Designing a minibinder against an AB hydrolase-1 domain

The target is an AB hydrolase-1 domain-containing protein from Hypocreomycetidae.

Target sequence: MTKSRKSTVNVPHLGGIDAAYLMPEALDNSKPTLILIHGFMMSSEVYDKHYNSTFLKERVNLIGIDLLGHGETRTKNETFTYWDSAIMGLQVMEALGVKRSFVLGTSQGGWVAARMCLLAPDKVRVIR

Starting binder sequence: MSLLFLATEEQVERVEELAGDGIQVAMEPPSPDGEPPEFLIRIQPDHPKYEELEALAERLAEE

A model of the two together, with the target as the first chain:
Amino acid sequence: MTKSRKSTVNVPHLGGIDAAYLMPEALDNSKPTLILIHGFMMSSEVYDKHYNSTFLKERVNLIGIDLLGHGETRTKNETFTYWDSAIMGLQVMEALGVKRSFVLGTSQGGWVAARMCLLAPDKVRVIR
Amino acid sequence: MSLLFLATEEQVERVEELAGDGIQVAMEPPSPDGEPPEFLIRIQPDHPKYEELEALAERLAEE
Repeated sequence: MTKSRKSTVNVPHLGGIDAAYLMPEALDNSKPTLILIHGFMMSSEVYDKHYNSTFLKERVNLIGIDLLGHGETRTKNETFTYWDSAIMGLQVMEALGVKRSFVLGTSQGGWVAARMCLLAPDKVRVIR
Repeated sequence: MSLLFLATEEQVERVEELAGDGIQVAMEPPSPDGEPPEFLIRIQPDHPKYEELEALAERLAEE
């Protein structure tokens, strides 16, 4: 049985989401944070080159999140939108103690990143 | 794939001077302490000066 590289945190949206994420190193409160959002039919592993970059990790906390319906993220609710994934992303930030973050998203993940910023402009800035 | 690094506002000016077009810059969300924001810079690997910009980013990180 292969153990997952991902951690999970339960967040309350949709009656409970077990949100899966990749975080290569423990959060360092002295560093800004970058949340990485994958695109359609992918998962947080698409950013493996970022997770393995010593240069980047020395300056920035990295957190890749599996979106609803993708990877290891689980919820009992079968109906959700990109807005629901954005709310989940913000709740993951709260659960992990991340007060402010940059967010990078590719393709469909860009829509989620933009929605996170629309919902919480004082906490999130998107890099395109 | 892309180059990602942090920069102060002054350092962003130096990156923009070398790069011209073709970079993305995001300013850090406001700090409750009122400290000056840092900036995240993203540069695609097909940028014509990618290697020069990578070397600059490494030098800036040491400042």

All structures and effects on binding here are computed predictions, not measurements.

1. Problem: How does Gly20Asp + Pro29Ala + Arg42Ala compare with the starting binder? Solution: It is predicted to diminish binding sharply, so the start remains the template, the design on which edits are made. Binder Pro29 lies against target Arg100 and Lys123 to Arg125, binder Arg42 meets target Leu104, Ile127 and Arg128, and binder Gly20 has no steady partner. The variant has no reliable placement, perhaps because the alanines shrink two contact patches at once.

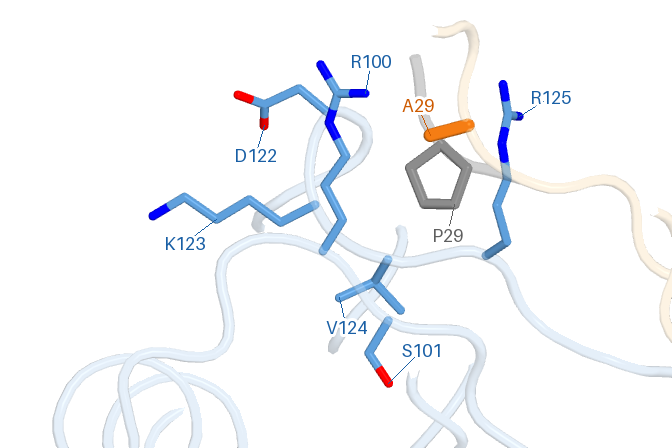
Pro29Ala near target Arg100 and Lys123 to Arg125, with the old side chain gray, the new one orange and target residues blue. The close-ups each come from a single predicted structure, whose polar contacts are dashed; some don't hold up in repeat predictions, and the text doesn't count them.

2. Problem: What does Leu6Gly + Gln24Leu + Glu58Lys do? Solution: It underperforms severely in silico and is dropped. Leu6, on the binder's first strand, nestles among target Pro32, Arg59, Val60 and Phe102. Binder Gln24 meets target Arg128, and binder Glu58 grazes target Phe55. Glycine removes a hydrophobic side chain and tends to loosen strands, which may explain why no clear complex emerges.

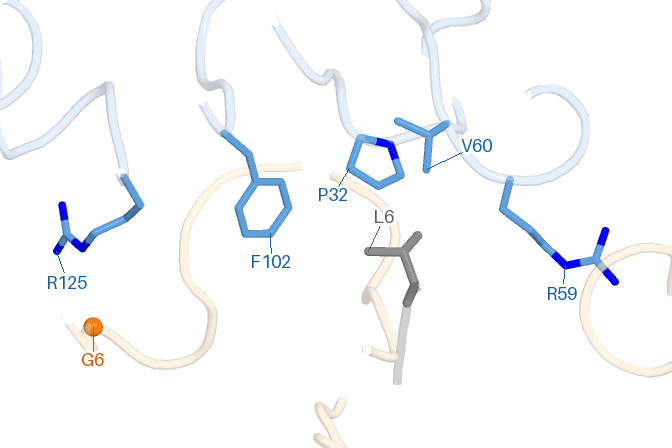
Leu6Gly, laid onto the template's pose, among target Pro32, Arg59, Val60 and Phe102.

3. Problem: How does Ser2Glu + Ser31Ala fare? Solution: The pair is predicted to boost binding and joins the template. Near the binder's N-terminus, Ser2 only brushes target His50, whereas Glu2 rests against it and forms a hydrogen bond. Binder position 31 skims target Arg100 before and after. Glutamate's longer reach is a plausible reason, though neither edit is tested alone.

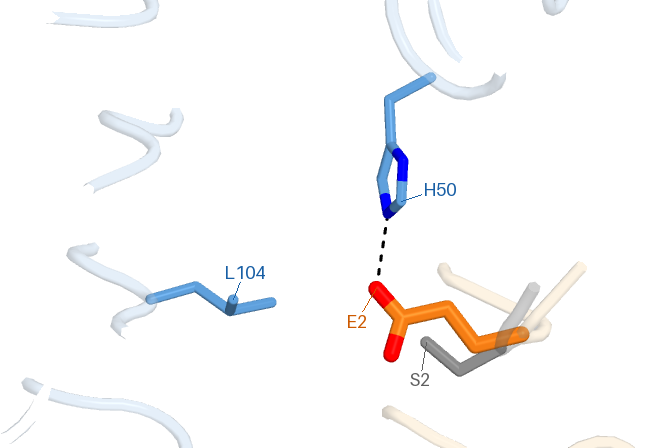
Ser2Glu beside target His50 and Leu104.

4. Problem: What follows from Met27Gln + Glu38Leu? Solution: Predicted binding diminishes steeply, and the template stands. Met27, on the binder's second strand, lightly touches target Phe102 and Arg125, while binder loop residue Glu38 forms a salt bridge with target Arg59. Leucine cannot keep that charge pair, but the variant's placement is too uncertain to show whether this matters.

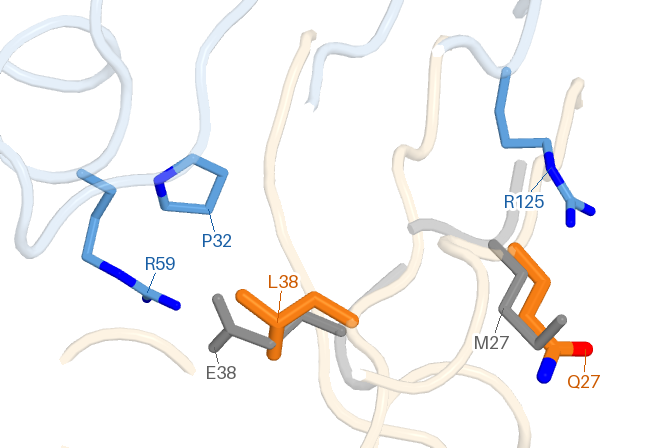
Met27Gln + Glu38Leu on the template's pose, near target Pro32, Arg59 and Arg125.

5. Problem: What is the effect of Met27Gln + Arg42Leu + Gln44Glu? Solution: It is predicted to be strongly deleterious and is not kept. In the template's third strand, Arg42 lies against target Leu104, Ile127 and Arg128. Binder Met27 makes only slight contact, and binder Gln44 none that lasts. The variant yields no dependable complex, and the old contacts do not single out a cause.

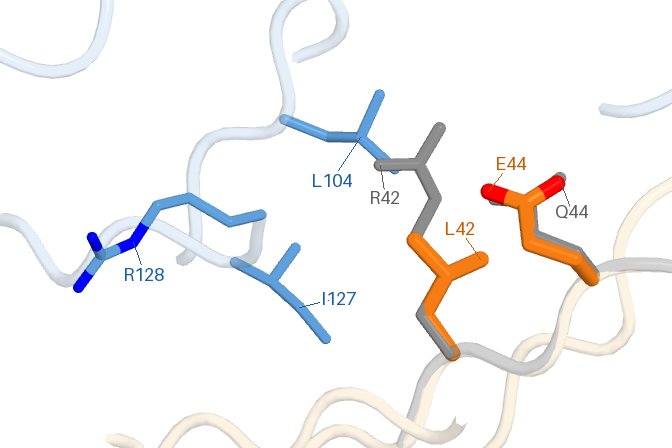
Arg42Leu + Gln44Glu on the template's pose, by target Leu104, Ile127 and Arg128.

6. Problem: Does Leu40Ala + Ala57Val + Ala61Phe help or hurt? Solution: It underperforms greatly in silico, finds no convincing fit and is discarded. Leu40, on the binder's third strand, covers a hydrophobic patch of target Leu34, Phe102 and Ile127. On the binder's second helix, Ala61 rests on target Phe55 and Ala57 grazes it. Alanine may leave the patch underfilled, while the larger helix residues may crowd the ring.

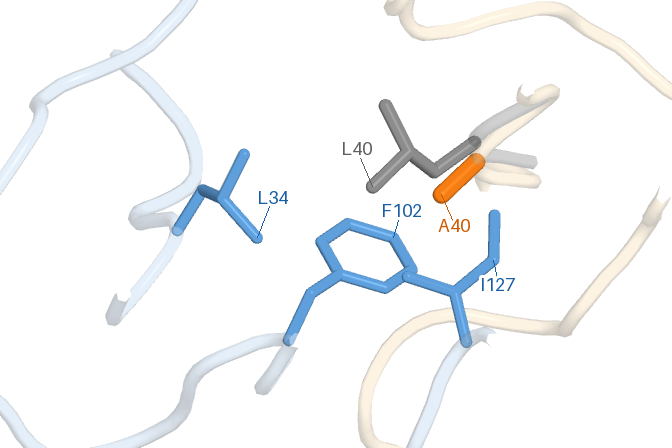
Leu40Ala on the template's pose, facing target Leu34, Phe102 and Ile127.

7. Problem: What happens with Met1Glu + Glu2Gly + Pro30Ser? Solution: Binding is predicted to diminish greatly, so the template stays. Binder Met1 lies along target Lys49, His50 and Ser53, binder Glu2 hydrogen-bonds to that histidine, and binder Pro30 is at the contact's fringe. The variant cannot be placed reliably. Losing both methionine's nonpolar surface and the hydrogen-bonding side chain next to it could release the N-terminus.

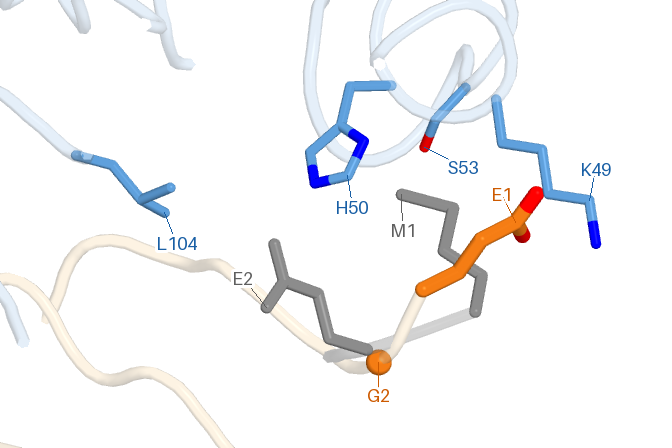
Met1Glu + Glu2Gly on the template's pose, near target Lys49, His50 and Ser53.

8. Problem: How does Glu28Asp + Leu40Gln perform? Solution: It is predicted to be highly deleterious, with no settled complex, and is set aside. Binder loop residue Glu28 forms a salt bridge with target Arg100 and leans on target Phe102. Aspartate keeps the charge but may lack the reach. Binder Gln40, meanwhile, would bring a polar amide to the hydrophobic patch that leucine covers.

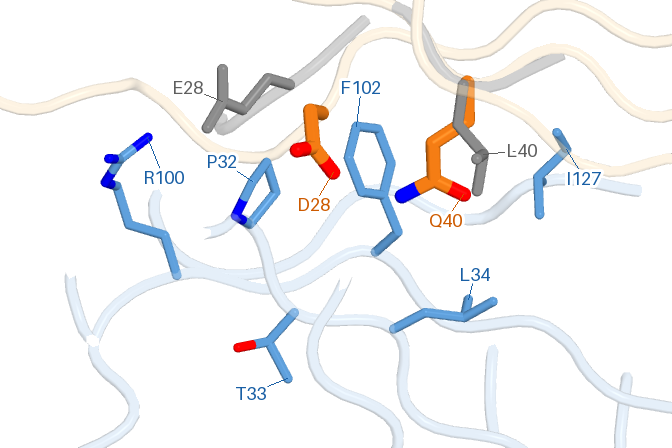
Glu28Asp + Leu40Gln on the template's pose, with target Leu34, Arg100, Phe102 and Ile127.

9. Problem: What does Leu4Ile + Ala31Gly do? Solution: It underperforms the template by a wide margin in silico and is dropped. Leu4, on the binder's first strand, contacts target Leu56 and Leu104, while binder Ala31 hardly reaches target Arg100. Isoleucine's earlier branching might fit poorly, or glycine might slacken the loop, but the contacts do not explain why such small edits leave the placement uncertain.

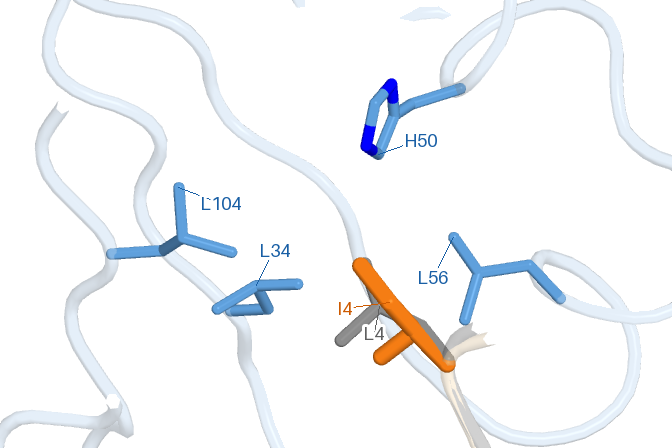
Leu4Ile on the template's pose, near target Leu34, Leu56 and Leu104.

10. Problem: What comes of Gln24Tyr + Met27Ile + Arg42Ala? Solution: Computed binding diminishes sharply, and the edits are left behind. Binder Gln24 and Arg42, on neighboring strands, both meet target Ile127 and Arg128, while binder Met27 is peripheral. No trustworthy arrangement emerges. Adding a bulky ring at one position and cutting back the other may spoil the fit around the target's C-terminal end.

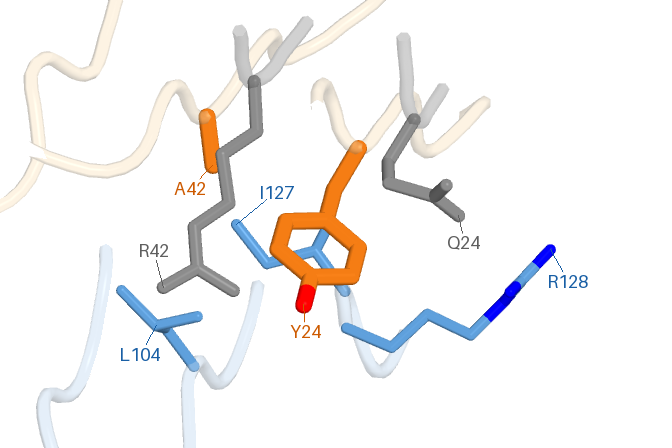
Gln24Tyr + Arg42Ala beside target Leu104, Ile127 and Arg128.

11. Problem: How does Met1Asp + Glu58Phe fare? Solution: This variant is predicted to be very deleterious, lacks a clear docking position and is rejected. A short acid replaces the binder methionine spanning target Lys49, His50 and Ser53, and a ring replaces a helix glutamate that skims target Phe55. As in variant 7, lost nonpolar contact at binder position 1 may contribute.

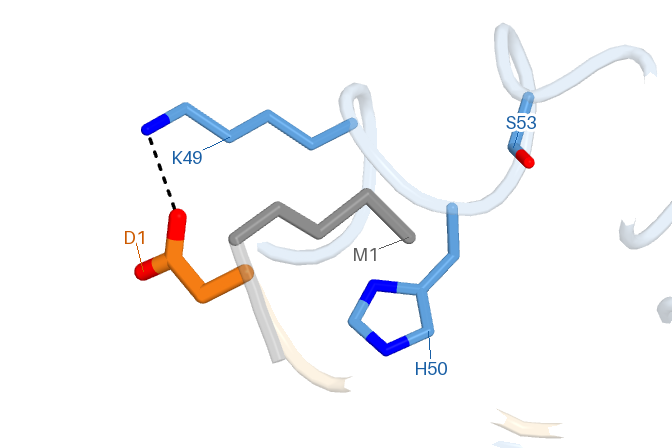
Met1Asp beside target Lys49, His50 and Ser53.

12. Problem: What is the effect of Pro29Trp + Ala31Ser + Ala57Gly? Solution: It is predicted to diminish binding severely, and the template holds. Binder Pro29 tucks against target Arg100, Ser101 and Lys123 to Arg125, with a backbone hydrogen bond to Arg100. The two alanines make only glancing contacts. The variant has no firm placement, possibly because tryptophan is too large for that niche or glycine weakens the binder's helix.

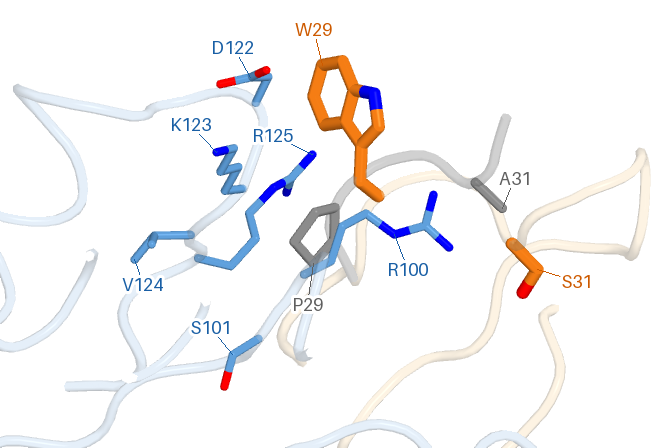
Pro29Trp + Ala31Ser near target Arg100, Ser101 and Asp122 to Arg125.

13. Problem: Does Glu28Tyr + Leu40Trp help or hurt? Solution: It underperforms heavily in silico, gives no credible complex and is discarded. Tyrosine cannot keep the salt bridge to target Arg100, and tryptophan may overfill the space over target Leu34, Phe102 and Ile127. Smaller, polar and larger replacements for binder Leu40 have now all fared poorly, though always alongside other edits.

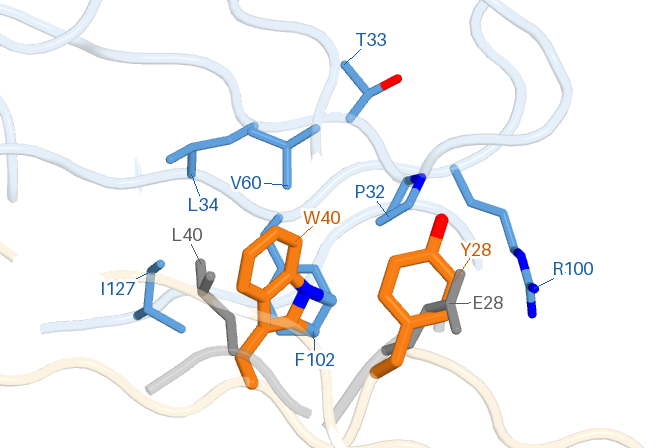
Glu28Tyr + Leu40Trp with target Leu34, Arg100, Phe102 and Ile127.

14. Problem: What happens with Met27Gln + Glu38Leu + Arg42Leu? Solution: It is predicted to be beneficial and becomes the template. Binder Leu42 keeps only target Ile127 of arginine's partners. Binder Leu38 gives up the salt bridge to target Arg59 and brushes target Pro32 and Phe102, while binder Gln27 stays marginal. Elsewhere, binder Glu2 and Gln24 stop resting against target His50 and Ile127, respectively. Removing a positive charge near target Arg128 may help. Yet these same edits appear in variants 4 and 5, so the combination seems to matter in a way the contacts do not explain.

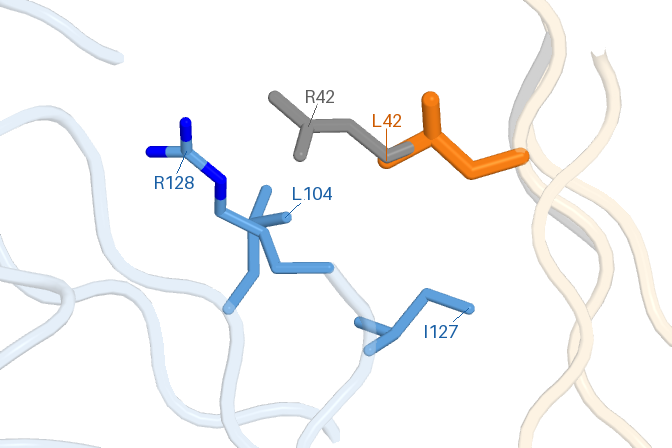
Arg42Leu beside target Leu104, Ile127 and Arg128.

15. Problem: How does Phe5Leu + Pro32Leu perform? Solution: It underperforms in silico and is not adopted. Phe5, on the binder's first strand, presses against target Phe55, which Leu5 scarcely reaches. Binder loop position 32 also loses its faint contact with target Arg100. An aromatic ring probably covers the target's phenylalanine better, although the loop edit may share the cost.

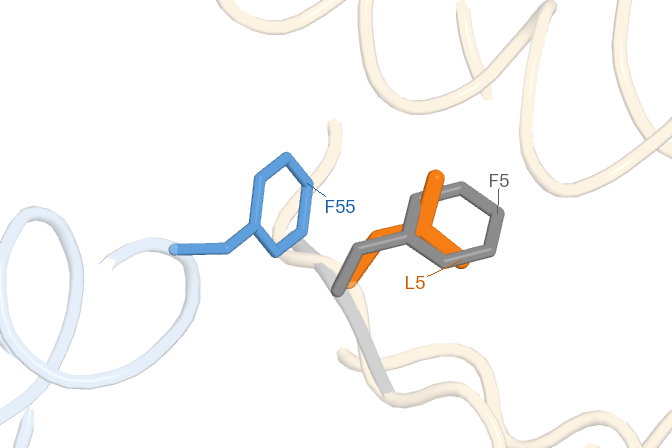
Phe5Leu next to target Phe55.

16. Problem: What does Glu2Phe + Leu4Phe do? Solution: The pair is predicted to diminish binding greatly and is dropped. In this template, Glu2 hydrogen-bonds to target His50, and Leu4 fits against target Leu34 and Leu56. A phenylalanine side chain cannot make that bond and may be too bulky between the leucines. Either could account for the variant's uncertain placement.

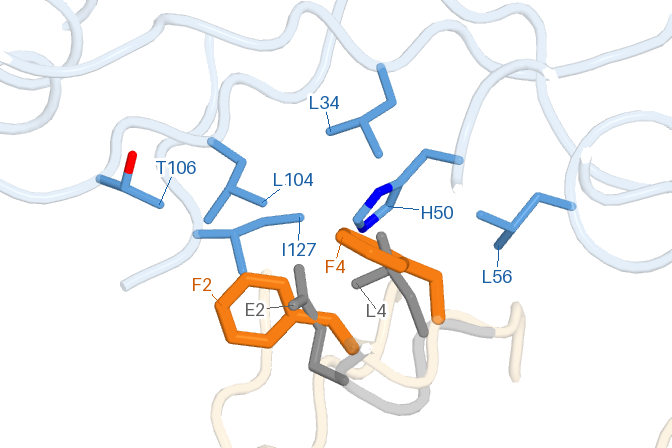
Glu2Phe + Leu4Phe near target Leu34, His50, Leu56 and Leu104.

17. Problem: What follows from Phe5Met + Leu42Phe? Solution: It is predicted to be strongly deleterious, leaving the template unchanged. Flexible methionine replaces the binder ring lying on target Phe55, and a rigid ring replaces the leucine on target Ile127. No well-defined complex results. Both edits keep nonpolar character, which suggests that shape matters at one or both sites.

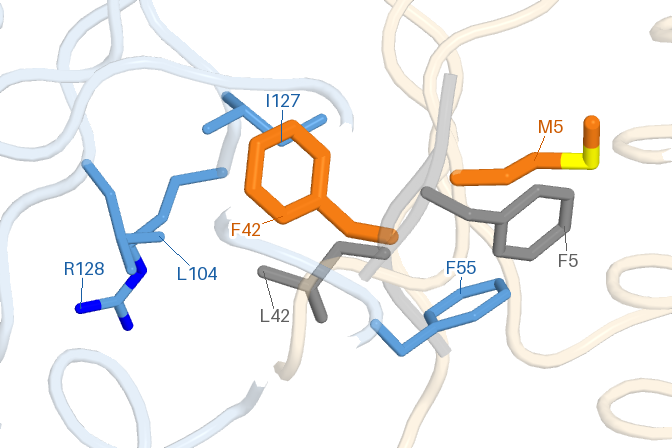
Phe5Met + Leu42Phe on the template's pose, with target Phe55, Ile127 and Arg128.

18. Problem: How does Met1His + Gln24Glu + Pro30Tyr fare? Solution: It underperforms badly in silico and is set aside. Binder Met1 rests on target Lys49 and His50, binder Gln24 on target Arg128, and binder Pro30 skirts target Arg100, Asp122 and Arg125. Glutamate could in principle pair with target Arg128, but without a reliable placement its effect cannot be separated from losing the methionine or the loop-stiffening proline.

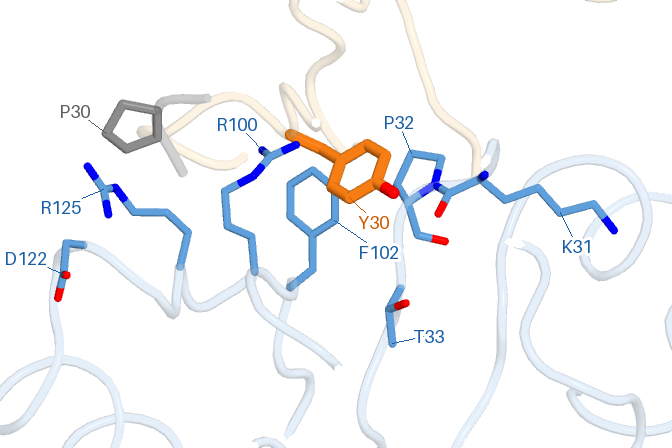
Pro30Tyr on the template's pose, near target Arg100, Asp122 and Arg125.

19. Problem: What is the effect of Ile43Val + Gln44Glu? Solution: It is predicted to boost binding, and both edits are kept. Binder loop residue Gln44 has no steady partner, but Glu44 forms a salt bridge with target Arg128. Binder Glu2 also pairs with that arginine, binder Leu42 now lies against it, and binder Leu38 settles onto target Pro32. Charge complementarity is a likely contributor. Binder strand position 43 makes no lasting contact either way but could act indirectly, and variant 5 shows that Gln44Glu does not guarantee a gain.

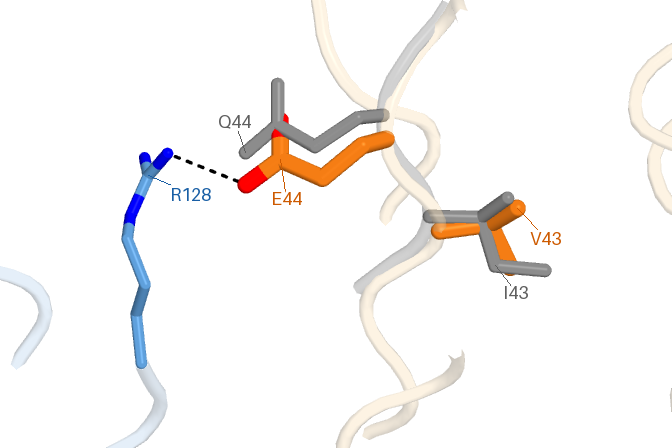
Ile43Val + Gln44Glu beside target Arg128.

Variant 19 is the best design overall and far outperforms the start in silico. It carries Ser2Glu + Met27Gln + Ser31Ala + Glu38Leu + Arg42Leu + Ile43Val + Gln44Glu.

Final binder sequence: MELLFLATEEQVERVEELAGDGIQVAQEPPAPDGEPPLFLILVEPDHPKYEELEALAERLAEE

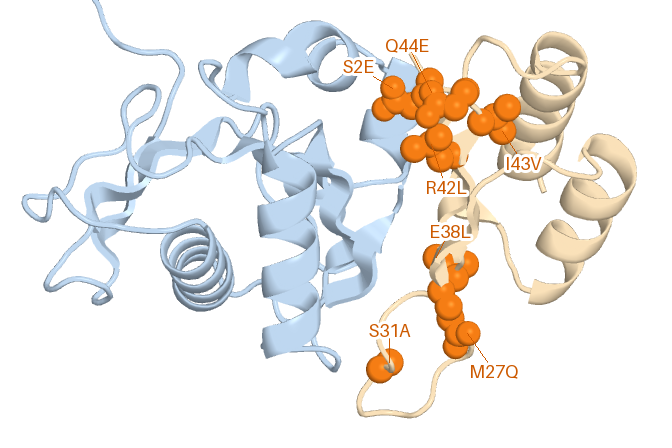
The whole final complex, with the target pale blue, the binder pale orange and side chains that differ from the start as orange spheres.

Because every variant combines edits, preferences at single positions are inferences. The predictions favor a nonpolar binder sheet with closely matched side chains: Leu4 on target Leu56 and Leu104, Phe5 on target Phe55, and Leu6 among target Pro32, Arg59 and Val60. Binder Ala26 and Leu40 cover target Phe102 and Ile127. Binder Leu42 also meets that isoleucine, and is favored together with binder Gln27 and Leu38. Compact residues complete the fit, with binder Pro29 between target Arg100 and Lys123 to Arg125, and binder Ala61 on target Phe55.

Around this core, the predictions favor acidic side chains facing the target's arginines: binder Glu28 for target Arg100, and binder Glu2 and Glu44 for target Arg128. Binder Glu2 also hydrogen-bonds to target His50, beside the nonpolar contact made by binder Met1. The predictions argue against trimming the core leucines to glycine or alanine, putting aromatic rings at binder positions 4, 29, 40 or 42, replacing the ring at position 5, and making position 1 acidic.